Nanobody substitutions against a Streptosporangiales luciferase domain-containing protein

The target was a luciferase domain-containing protein from Streptosporangiales.

Target sequence: MAGMTAWRRTAERHGPYVARAVAEFRSWPALAVSDTRRGPKFAVHGTEILRLSGADEVQVRLTAPAIDRLAPYLRECGQVQACPDRAWVAVQVDAEPDLDLLFALTSVAIKEHVA

Starting nanobody, numbered sequentially along the chain: QVQLVESGGGLVQAGGSLRLSCAASGFRLIGMAVAWFRRAPGKEREFVAAIRFLDGDTFYTDSVKGRFTISRDHAKNTVSLQMNSLRPEDTAVYYCATKHFLEEYSYWGQGTRVTVSA

Computed backbone of the complex, before any changes:
């Protein structure tokens, strides 16, 4: 009961699209999930690749080389912003197309970390 | 008002080549998977090739590997299928389809006919 209550309070700080994304990520075989008091952590081979950074924001660890390769395309996506850490991008997730892009970016991030 | 429009079908002799194109209007493909399917007369629709639009990652059914190449063009919001070394068994109506990343294919074009003569 205590762990469930704490989880519900943390989840209530996320918007509906982030909450849906988190639920989906739990089903992905490539993502190792750990539930903590601060929320779930998602990792590939011990490296965290997703940060739940805001109510409508998810950060994805693409790596600097992948960001450089994809930058011309991502610059046309207003929902994708640079992070101070060059390995990460921030994705605003408040509509259905944002989920599609988040899932595609996460798939790229997984690929970069399993190779 | 979302649409997919295929083009590039036609009649070609065995061993020849055709290039199919699929243009999307009313939506952007960048977060989607795009695939080509085909249906031969009297047969069920079968998967041919798919591409993840964002980074260009591809997958092909075994019977077309090495002969067909799927590609995308971000600027034109299009996907193409280059078909080389065509065989009579490639004769079919070819359909372009897209889906949201984790869903079934739900947007379909009307198809373009490819006929490969012996």
């Amino acid at each position: 009961m205590a762990g469930m209550t704490a989880w519900r309070r943390t989840a209530e700080r996320h918007g509906p699209y982030v909450a849906r994304a988190v639920a989906e990520f739990r089903s992905w075989p490539a993502l190792a999930v750990s539930d903590t008091r601060r929320g779930p952590k998602f990792a590939v081979h011990g490296t965290e690749i997703l940060r739940l950074s805001g109510a409508d924001e998810v950060q994805v660890r693409l790596t600097a080389p992948a960001i450089d390769r994809l930058a011309p395309y991502l610059r046309e996506c207003g929902q994708v912003q640079a992070c101070p850490d060059r390995a990460w991008v921030a994705v605003q997730v408040d509509a259905e197309p944002d989920l599609d892009l988040l899932f595609a970016l996460t798939s790229v991030a997984i690929k970069e970390h399993v190779a | 008002q979302v649409q997919l429009v295929e083009s590039g079908g036609g009649l070609v002799q065995a061993g020849g080549s055709l290039r199919l194109s699929c243009a999307a209007s009313g939506f952007r493909l960048i977060g989607m998977a795009v695939a080509w399917f085909r249906r031969a007369p009297g047969k069920e629709r079968e998967f041919v090739a798919a591409i993840r639009f964002l980074d260009g990652d591809t997958f092909y059914t075994d019977s077309v590997k090495g002969r067909f190449t799927i590609s995308r063009d971000h600027a034109k919001n299009t996907v193409s299928l280059q078909m080389n070394s065509l065989r009579p068994e490639d004769t079919a109506v070819y359909y372009c389809a897209t889906k949201h990343f984790l869903e079934e294919y739900s947007y379909w074009g009307q198809g373009t006919r490819v006929t490969v003569s012996a």

All structures and outcomes described here were computed rather than measured, and remain unverified predictions.

1. Asparagine in place of Arg28, in the binder's CDR1 loop, was predicted to bind worse than the starting design, which served as the first baseline. The substitution removed a positive charge, but neither design could be placed reliably on the target, so no contact explained the difference.

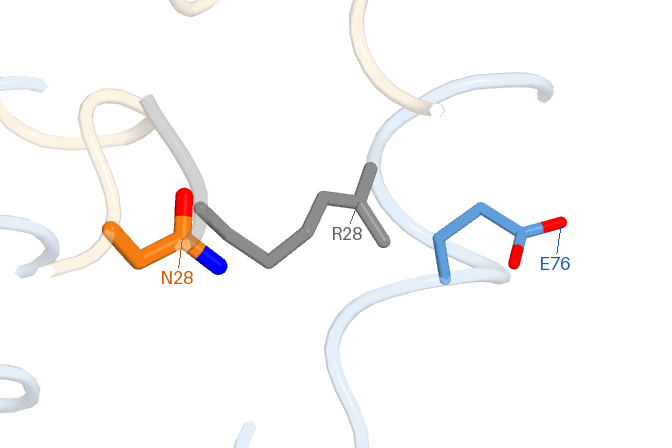
Asparagine in place of Arg28, with the old side chain in gray, the new one in orange and target Glu76 in blue. Here and below, any dashes link polar atoms that lie close in one sampled model; the text follows the consensus of the predictions, so the two can differ.

2. Serine in place of Arg28 and tyrosine in place of Gly31 in CDR1, with histidine in place of Leu102 in CDR3, were computed to be unfavorable. The binding geometry was again uncertain, and the three effects could not be separated.

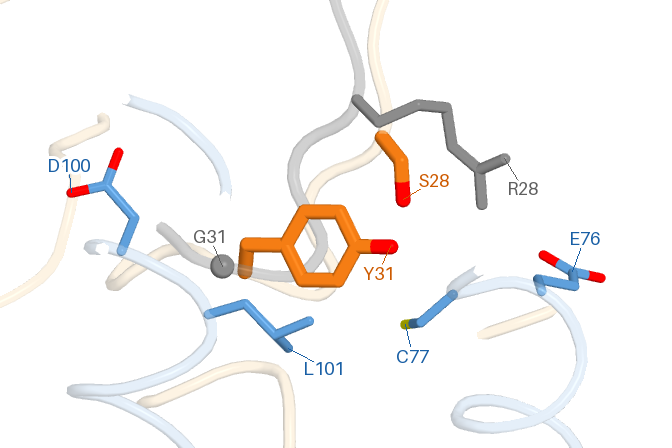
Tyrosine in place of Gly31 and serine in place of Arg28, with target Glu76, Cys77, Asp100 and Leu101.

3. With leucine in place of Met32 in CDR1, the candidate was predicted to bind better. The binder now adopted a defined pose, with Leu32 resting against target Asp100. Leucine is branched and less flexible than methionine, and may have helped the loop settle against that helix. This candidate became the baseline.

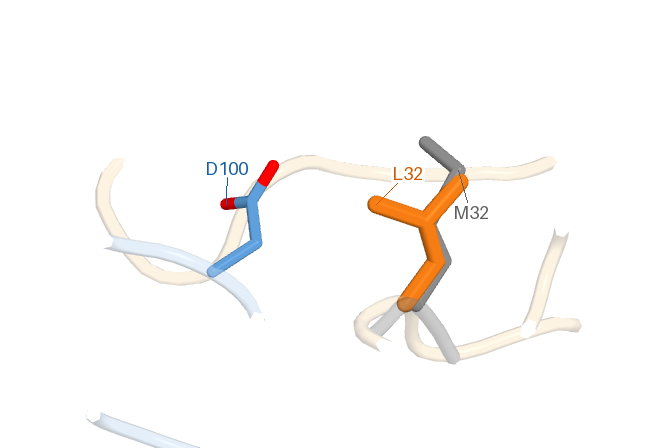
Leucine in place of Met32, with target Asp100.

4. Arginine in place of Gly31 in CDR1 was computed to be strongly unfavorable. The glycine had only grazed target Asp100, Leu101 and Ala104, and with arginine the binder had no reliable placement. Where the loop lay so close to the target, there was probably little room for a long, charged side chain.

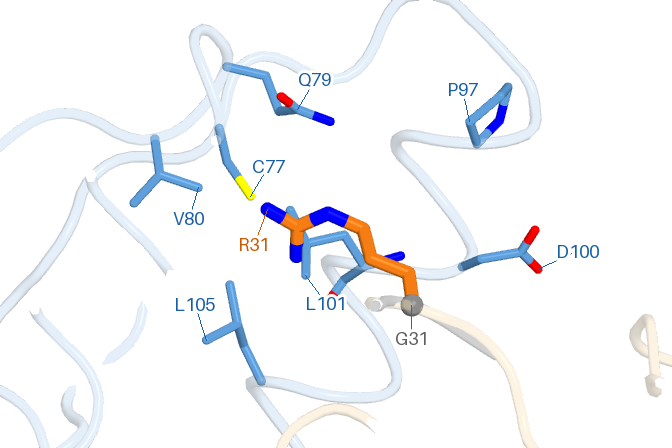
Arginine in place of Gly31, overlaid on the baseline pose, with target Cys77, Pro97, Asp100 and Leu101.

5. A candidate with serine in place of Arg52 and glutamine in place of Asp57 in CDR2, plus valine in place of Phe101 in CDR3, was predicted to bind far worse. In the baseline, Arg52 lay against target Ser107, Asp57 formed a salt bridge with target Lys111, and Phe101 contacted target Glu24, Trp28 and Phe103. No defined pose remained, plausibly because glutamine lacked the charge or valine the broad aromatic surface.

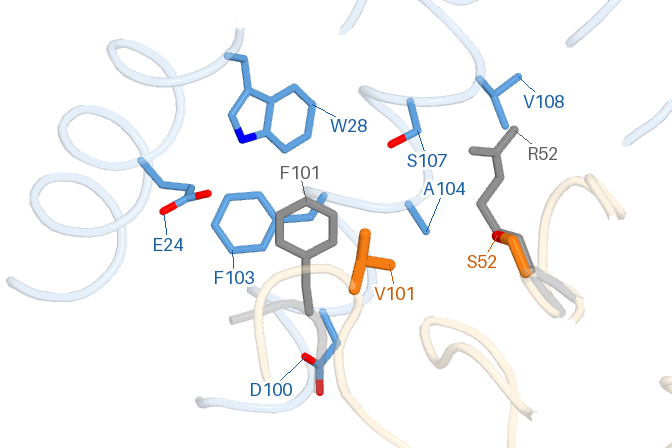
Valine in place of Phe101 and serine in place of Arg52, overlaid on the baseline pose, with target Glu24, Trp28, Phe103 and Ser107.

6. Leucine in place of Ile30 and threonine in place of Val34 in CDR1, together with glutamate in place of Asp57, were computed to be highly unfavorable. Ile30 had packed against target Tyr73 and Cys77, whereas Val34 made no persistent target contact. Although the substitutions were chemically modest, the pose became uncertain. Altered packing, loop support or salt-bridge reach could each have contributed.

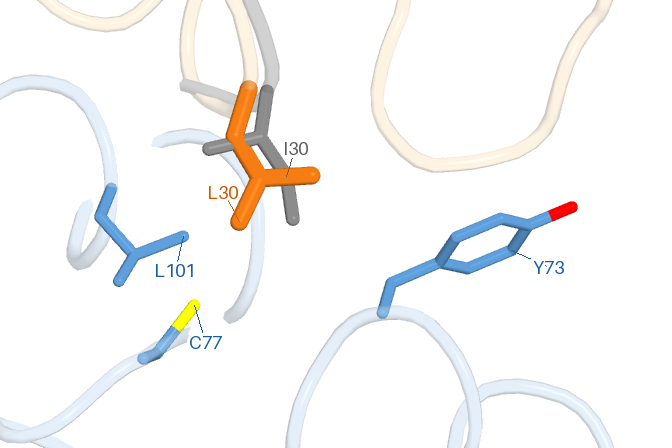
Leucine in place of Ile30, with target Tyr73, Cys77 and Leu101.

7. Alanine in place of Arg52 in CDR2 was predicted to bind about as well as the baseline. Arginine had touched target Ser107 but also held a positive charge near target Lys111. Alanine made no lasting contact, while binder Asp55 gained a salt bridge to that lysine. Lost packing and improved electrostatics may have offset each other, and the substitution was not retained.

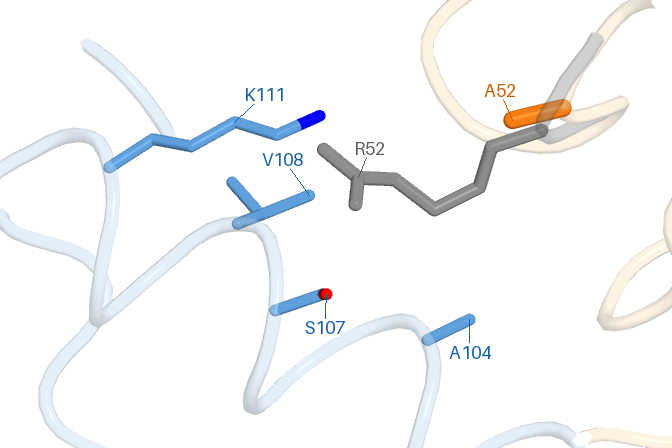
Alanine in place of Arg52, with target Ala104, Ser107, Val108 and Lys111.

8. Combining proline in place of Ile30, isoleucine in place of Arg52 and proline in place of Phe101 gave a candidate predicted to bind far worse. Each CDR had a packing residue replaced, and the binder could not be positioned with confidence. The prolines may have both reduced hydrophobic contact and distorted their loops, though neither was tested alone.

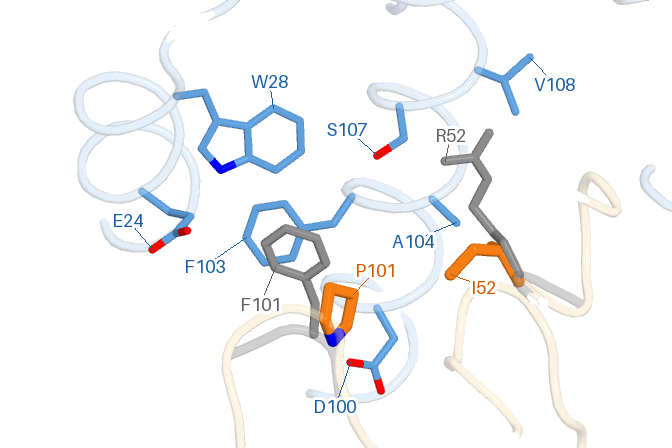
Proline in place of Phe101 and isoleucine in place of Arg52, overlaid on the baseline pose, with target Glu24, Trp28, Phe103 and Ser107.

9. Valine in place of Ile30, glutamate in place of Asp57 and isoleucine in place of His100 were together computed to be strongly unfavorable. His100, in CDR3, had lain against target Asp100 and hydrogen-bonded to it, a bond that an isoleucine side chain cannot make. The loss of a defined pose could also have reflected the shorter side chain at binder position 30 or the longer one at 57.

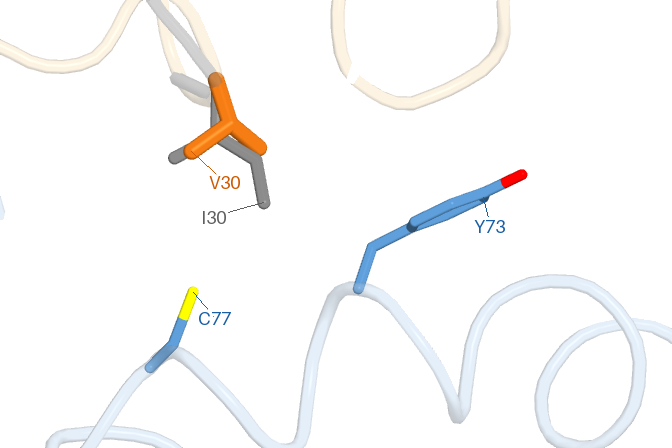
Valine in place of Ile30, overlaid on the baseline pose, with target Tyr73 and Cys77.

10. With glutamate in place of Gly31, the nanobody was predicted to bind far worse. It had no dependable pose, and repulsion from target Asp100 may have played a part. Since arginine had fared similarly with the opposite charge, crowding or a need for glycine's backbone freedom was the likelier shared cause.

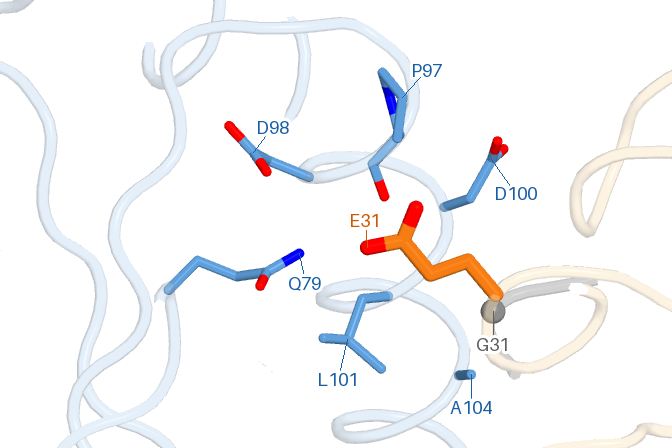
Glutamate in place of Gly31, overlaid on the baseline pose, with target Asp98, Asp100, Leu101 and Ala104.

11. Tryptophan in place of Asp57 in CDR2 was computed to be highly unfavorable. A bulky, neutral ring replaced the carboxylate that had paired with target Lys111, and the binder's placement became unreliable. This single substitution suggested that the salt bridge mattered, although the added bulk could also have been responsible.

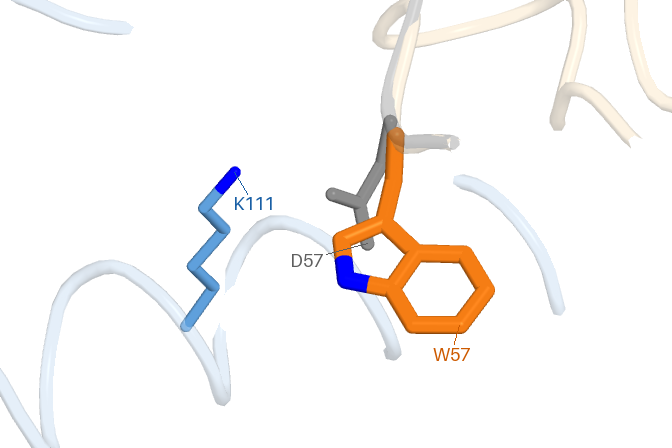
Tryptophan in place of Asp57, overlaid on the baseline pose, with target Lys111.

12. The candidate carrying lysine in place of Ile30, tryptophan in place of Leu54 and lysine in place of His100 was predicted to bind far worse. Leu54, in CDR2, had nestled against target Leu70, Ala104 and Leu105. No clear pose survived. Possible causes included crowding in that patch, a new charge beside target Tyr73 and disruption of the hydrogen bond to target Asp100.

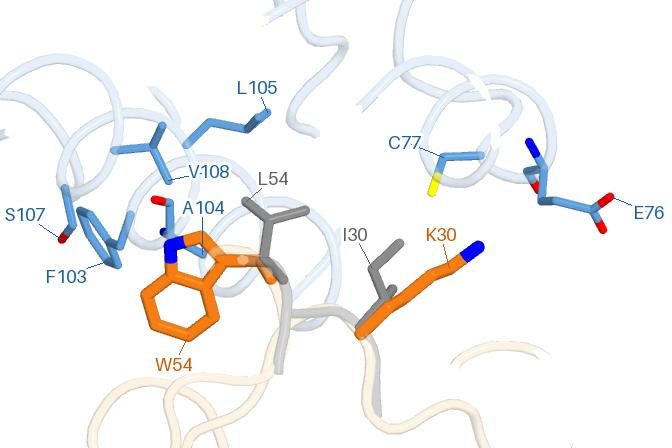
Tryptophan in place of Leu54 and lysine in place of Ile30, overlaid on the baseline pose, with target Glu76, Cys77, Ala104 and Leu105.

13. Tyrosine in place of Leu54 was computed to be strongly unfavorable. Leucine had matched the aliphatic surface formed by target Leu70, Ala104 and Leu105, whereas tyrosine left the binding geometry unresolved. That surface probably accommodated a rigid ring and a polar hydroxyl poorly.

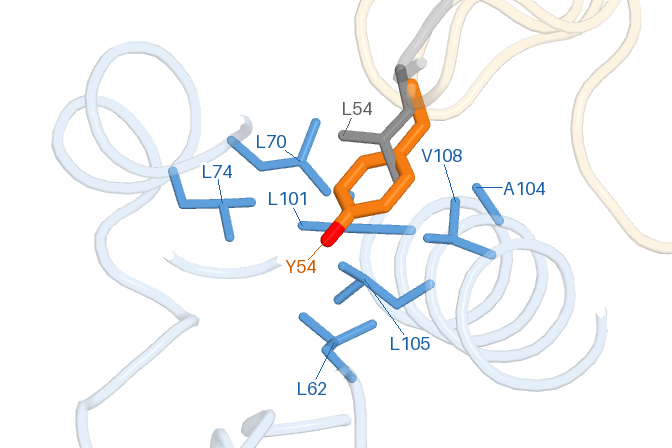
Tyrosine in place of Leu54, overlaid on the baseline pose, with target Leu70, Ala104, Leu105 and Val108.

14. Proline in place of Gly31 was predicted to bind far worse. The light contact with target Asp100, Leu101 and Ala104 gave way to an uncertain pose. Positive, negative and cyclic replacements had now behaved alike, implying that this position depended on glycine's small size or backbone conformation.

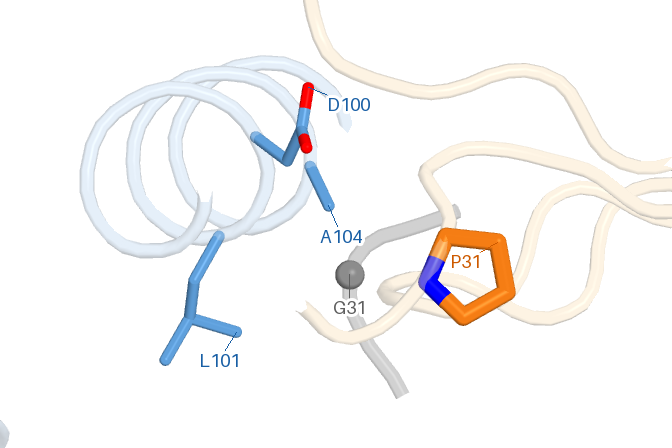
Proline in place of Gly31, overlaid on the baseline pose, with target Asp100, Leu101 and Ala104.

15. Isoleucine in place of Leu54, tyrosine in place of His100 and valine in place of Phe101 were jointly computed to be highly unfavorable. They changed the branching beside target Leu70, enlarged the partner of target Asp100 and removed the ring beside target Phe103. Without a trustworthy pose or separate variants, the loss could not be assigned to any one of them.

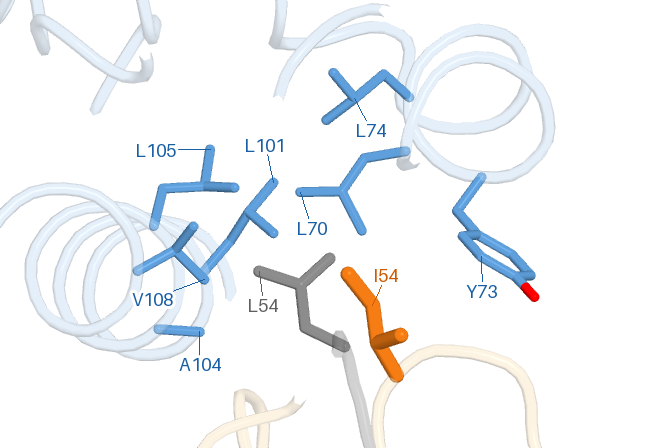
Isoleucine in place of Leu54, with target Leu70, Ala104, Leu105 and Val108.

16. With phenylalanine in place of Arg52, the candidate was predicted to bind worse. The like charge near target Lys111 was gone, but the pose was no longer well defined. Because alanine had been tolerated here, poor accommodation of the ring seemed more likely than a need for arginine.

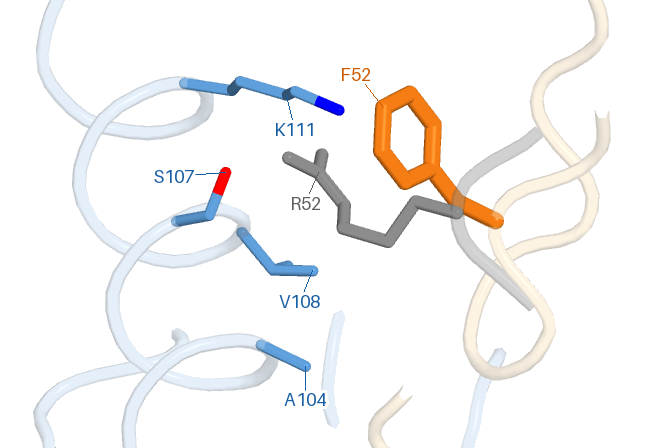
Phenylalanine in place of Arg52, with target Ala104, Ser107, Val108 and Lys111.

17. Leucine in place of Arg52, arginine in place of His100 and valine in place of Leu102 were together computed to be favorable. Leu52 gave up the contact with target Ser107 and only brushed target Lys111, which no longer faced the arginine's charge and gained a salt bridge with binder Asp55. Where histidine had hydrogen-bonded to target Asp100, Arg100 packed against and formed salt bridges with both target Glu96 and Asp100, despite lying near target Arg20. Val102 preserved leucine's contacts with target Glu24 and Phe103, and binder Phe101 gained contact with target Ser107. Better charge matching was a plausible explanation, although no substitution could be credited individually. All three entered the baseline.

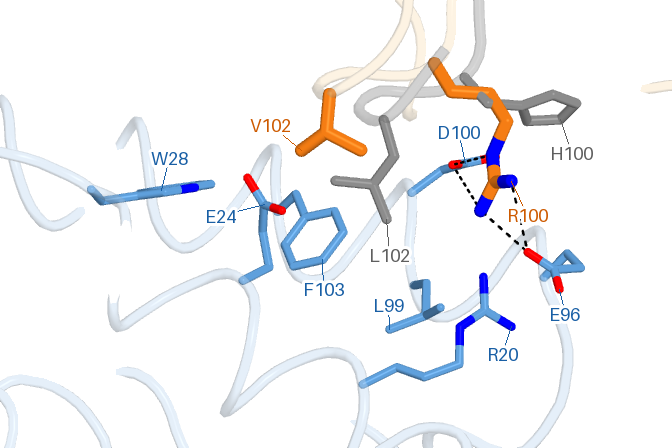
Arginine in place of His100 and valine in place of Leu102, with target Arg20, Glu24, Glu96, Asp100 and Phe103.

18. Glycine in place of Glu103 in CDR3 was predicted to bind better. Neither residue contacted the target consistently, and binder Arg100 lost its packing against target Glu96 while keeping the salt bridge. The contacts therefore did not explain the gain, which may have arisen from loop flexibility or the removal of a negative charge. The substitution was retained.

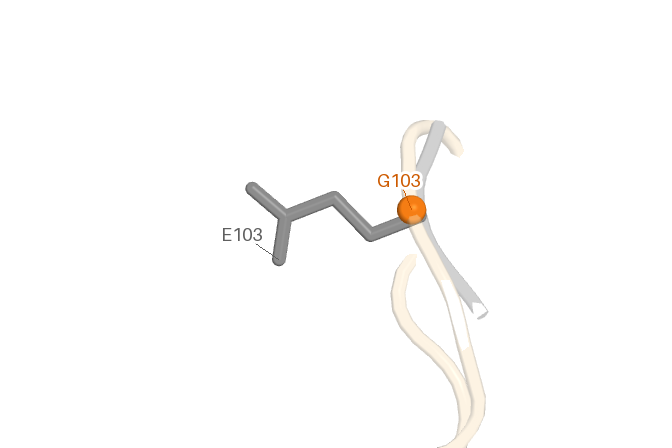
Glycine in place of Glu103, with no target residue near enough to be drawn.

Candidate 18 was the best overall and was predicted to bind far better than the starting design, with moderate confidence in its modelled interface. It carried leucine in place of both Met32 and Arg52, arginine in place of His100, valine in place of Leu102 and glycine in place of Glu103.

Final sequence: QVQLVESGGGLVQAGGSLRLSCAASGFRLIGLAVAWFRRAPGKEREFVAAILFLDGDTFYTDSVKGRFTISRDHAKNTVSLQMNSLRPEDTAVYYCATKRFVGEYSYWGQGTRVTVSA

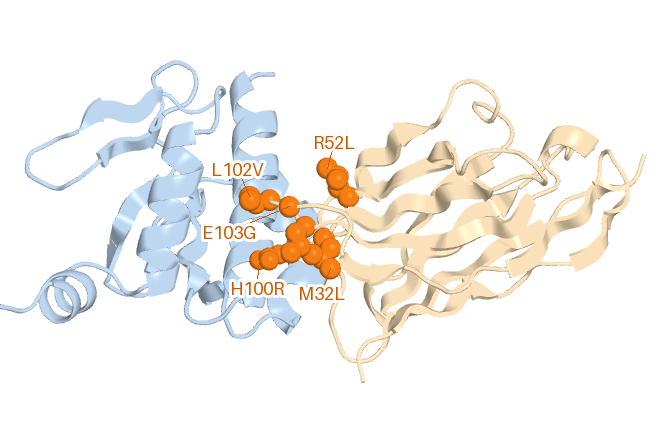
The final complex, with the target in pale blue, the binder in pale orange and the side chains that differ from the start as orange spheres.

The predictions favored a binder that laid closely fitting hydrophobic side chains across the target's helices. In CDR1, Ile30 covered target Tyr73, Cys77 and Leu101, and leucine was preferred to methionine at position 32, against target Asp100. The binder's framework His74 also met target Tyr73. In CDR2, aliphatic Leu54 occupied the patch formed by target Leu70, Ala104, Leu105 and Val108. In CDR3, aromatic Phe101 lay against target Phe103, Ala104 and Ser107, and Val102 against target Glu24 and Phe103.

Around this core, the predictions favored complementary charges: aspartates at binder positions 55 and 57 for target Lys111 and, as part of a combined change, arginine at 100 for target Glu96 and Asp100, with a neutral aliphatic residue at 52. Glycine was preferred at binder positions 31 and 103. The clearest things to avoid were arginine, glutamate or proline at 31 and the aromatic residues tried at 52, 54 and 57. Replacing binder Ile30 or Phe101 was also disfavored, although that evidence came only from combined substitutions.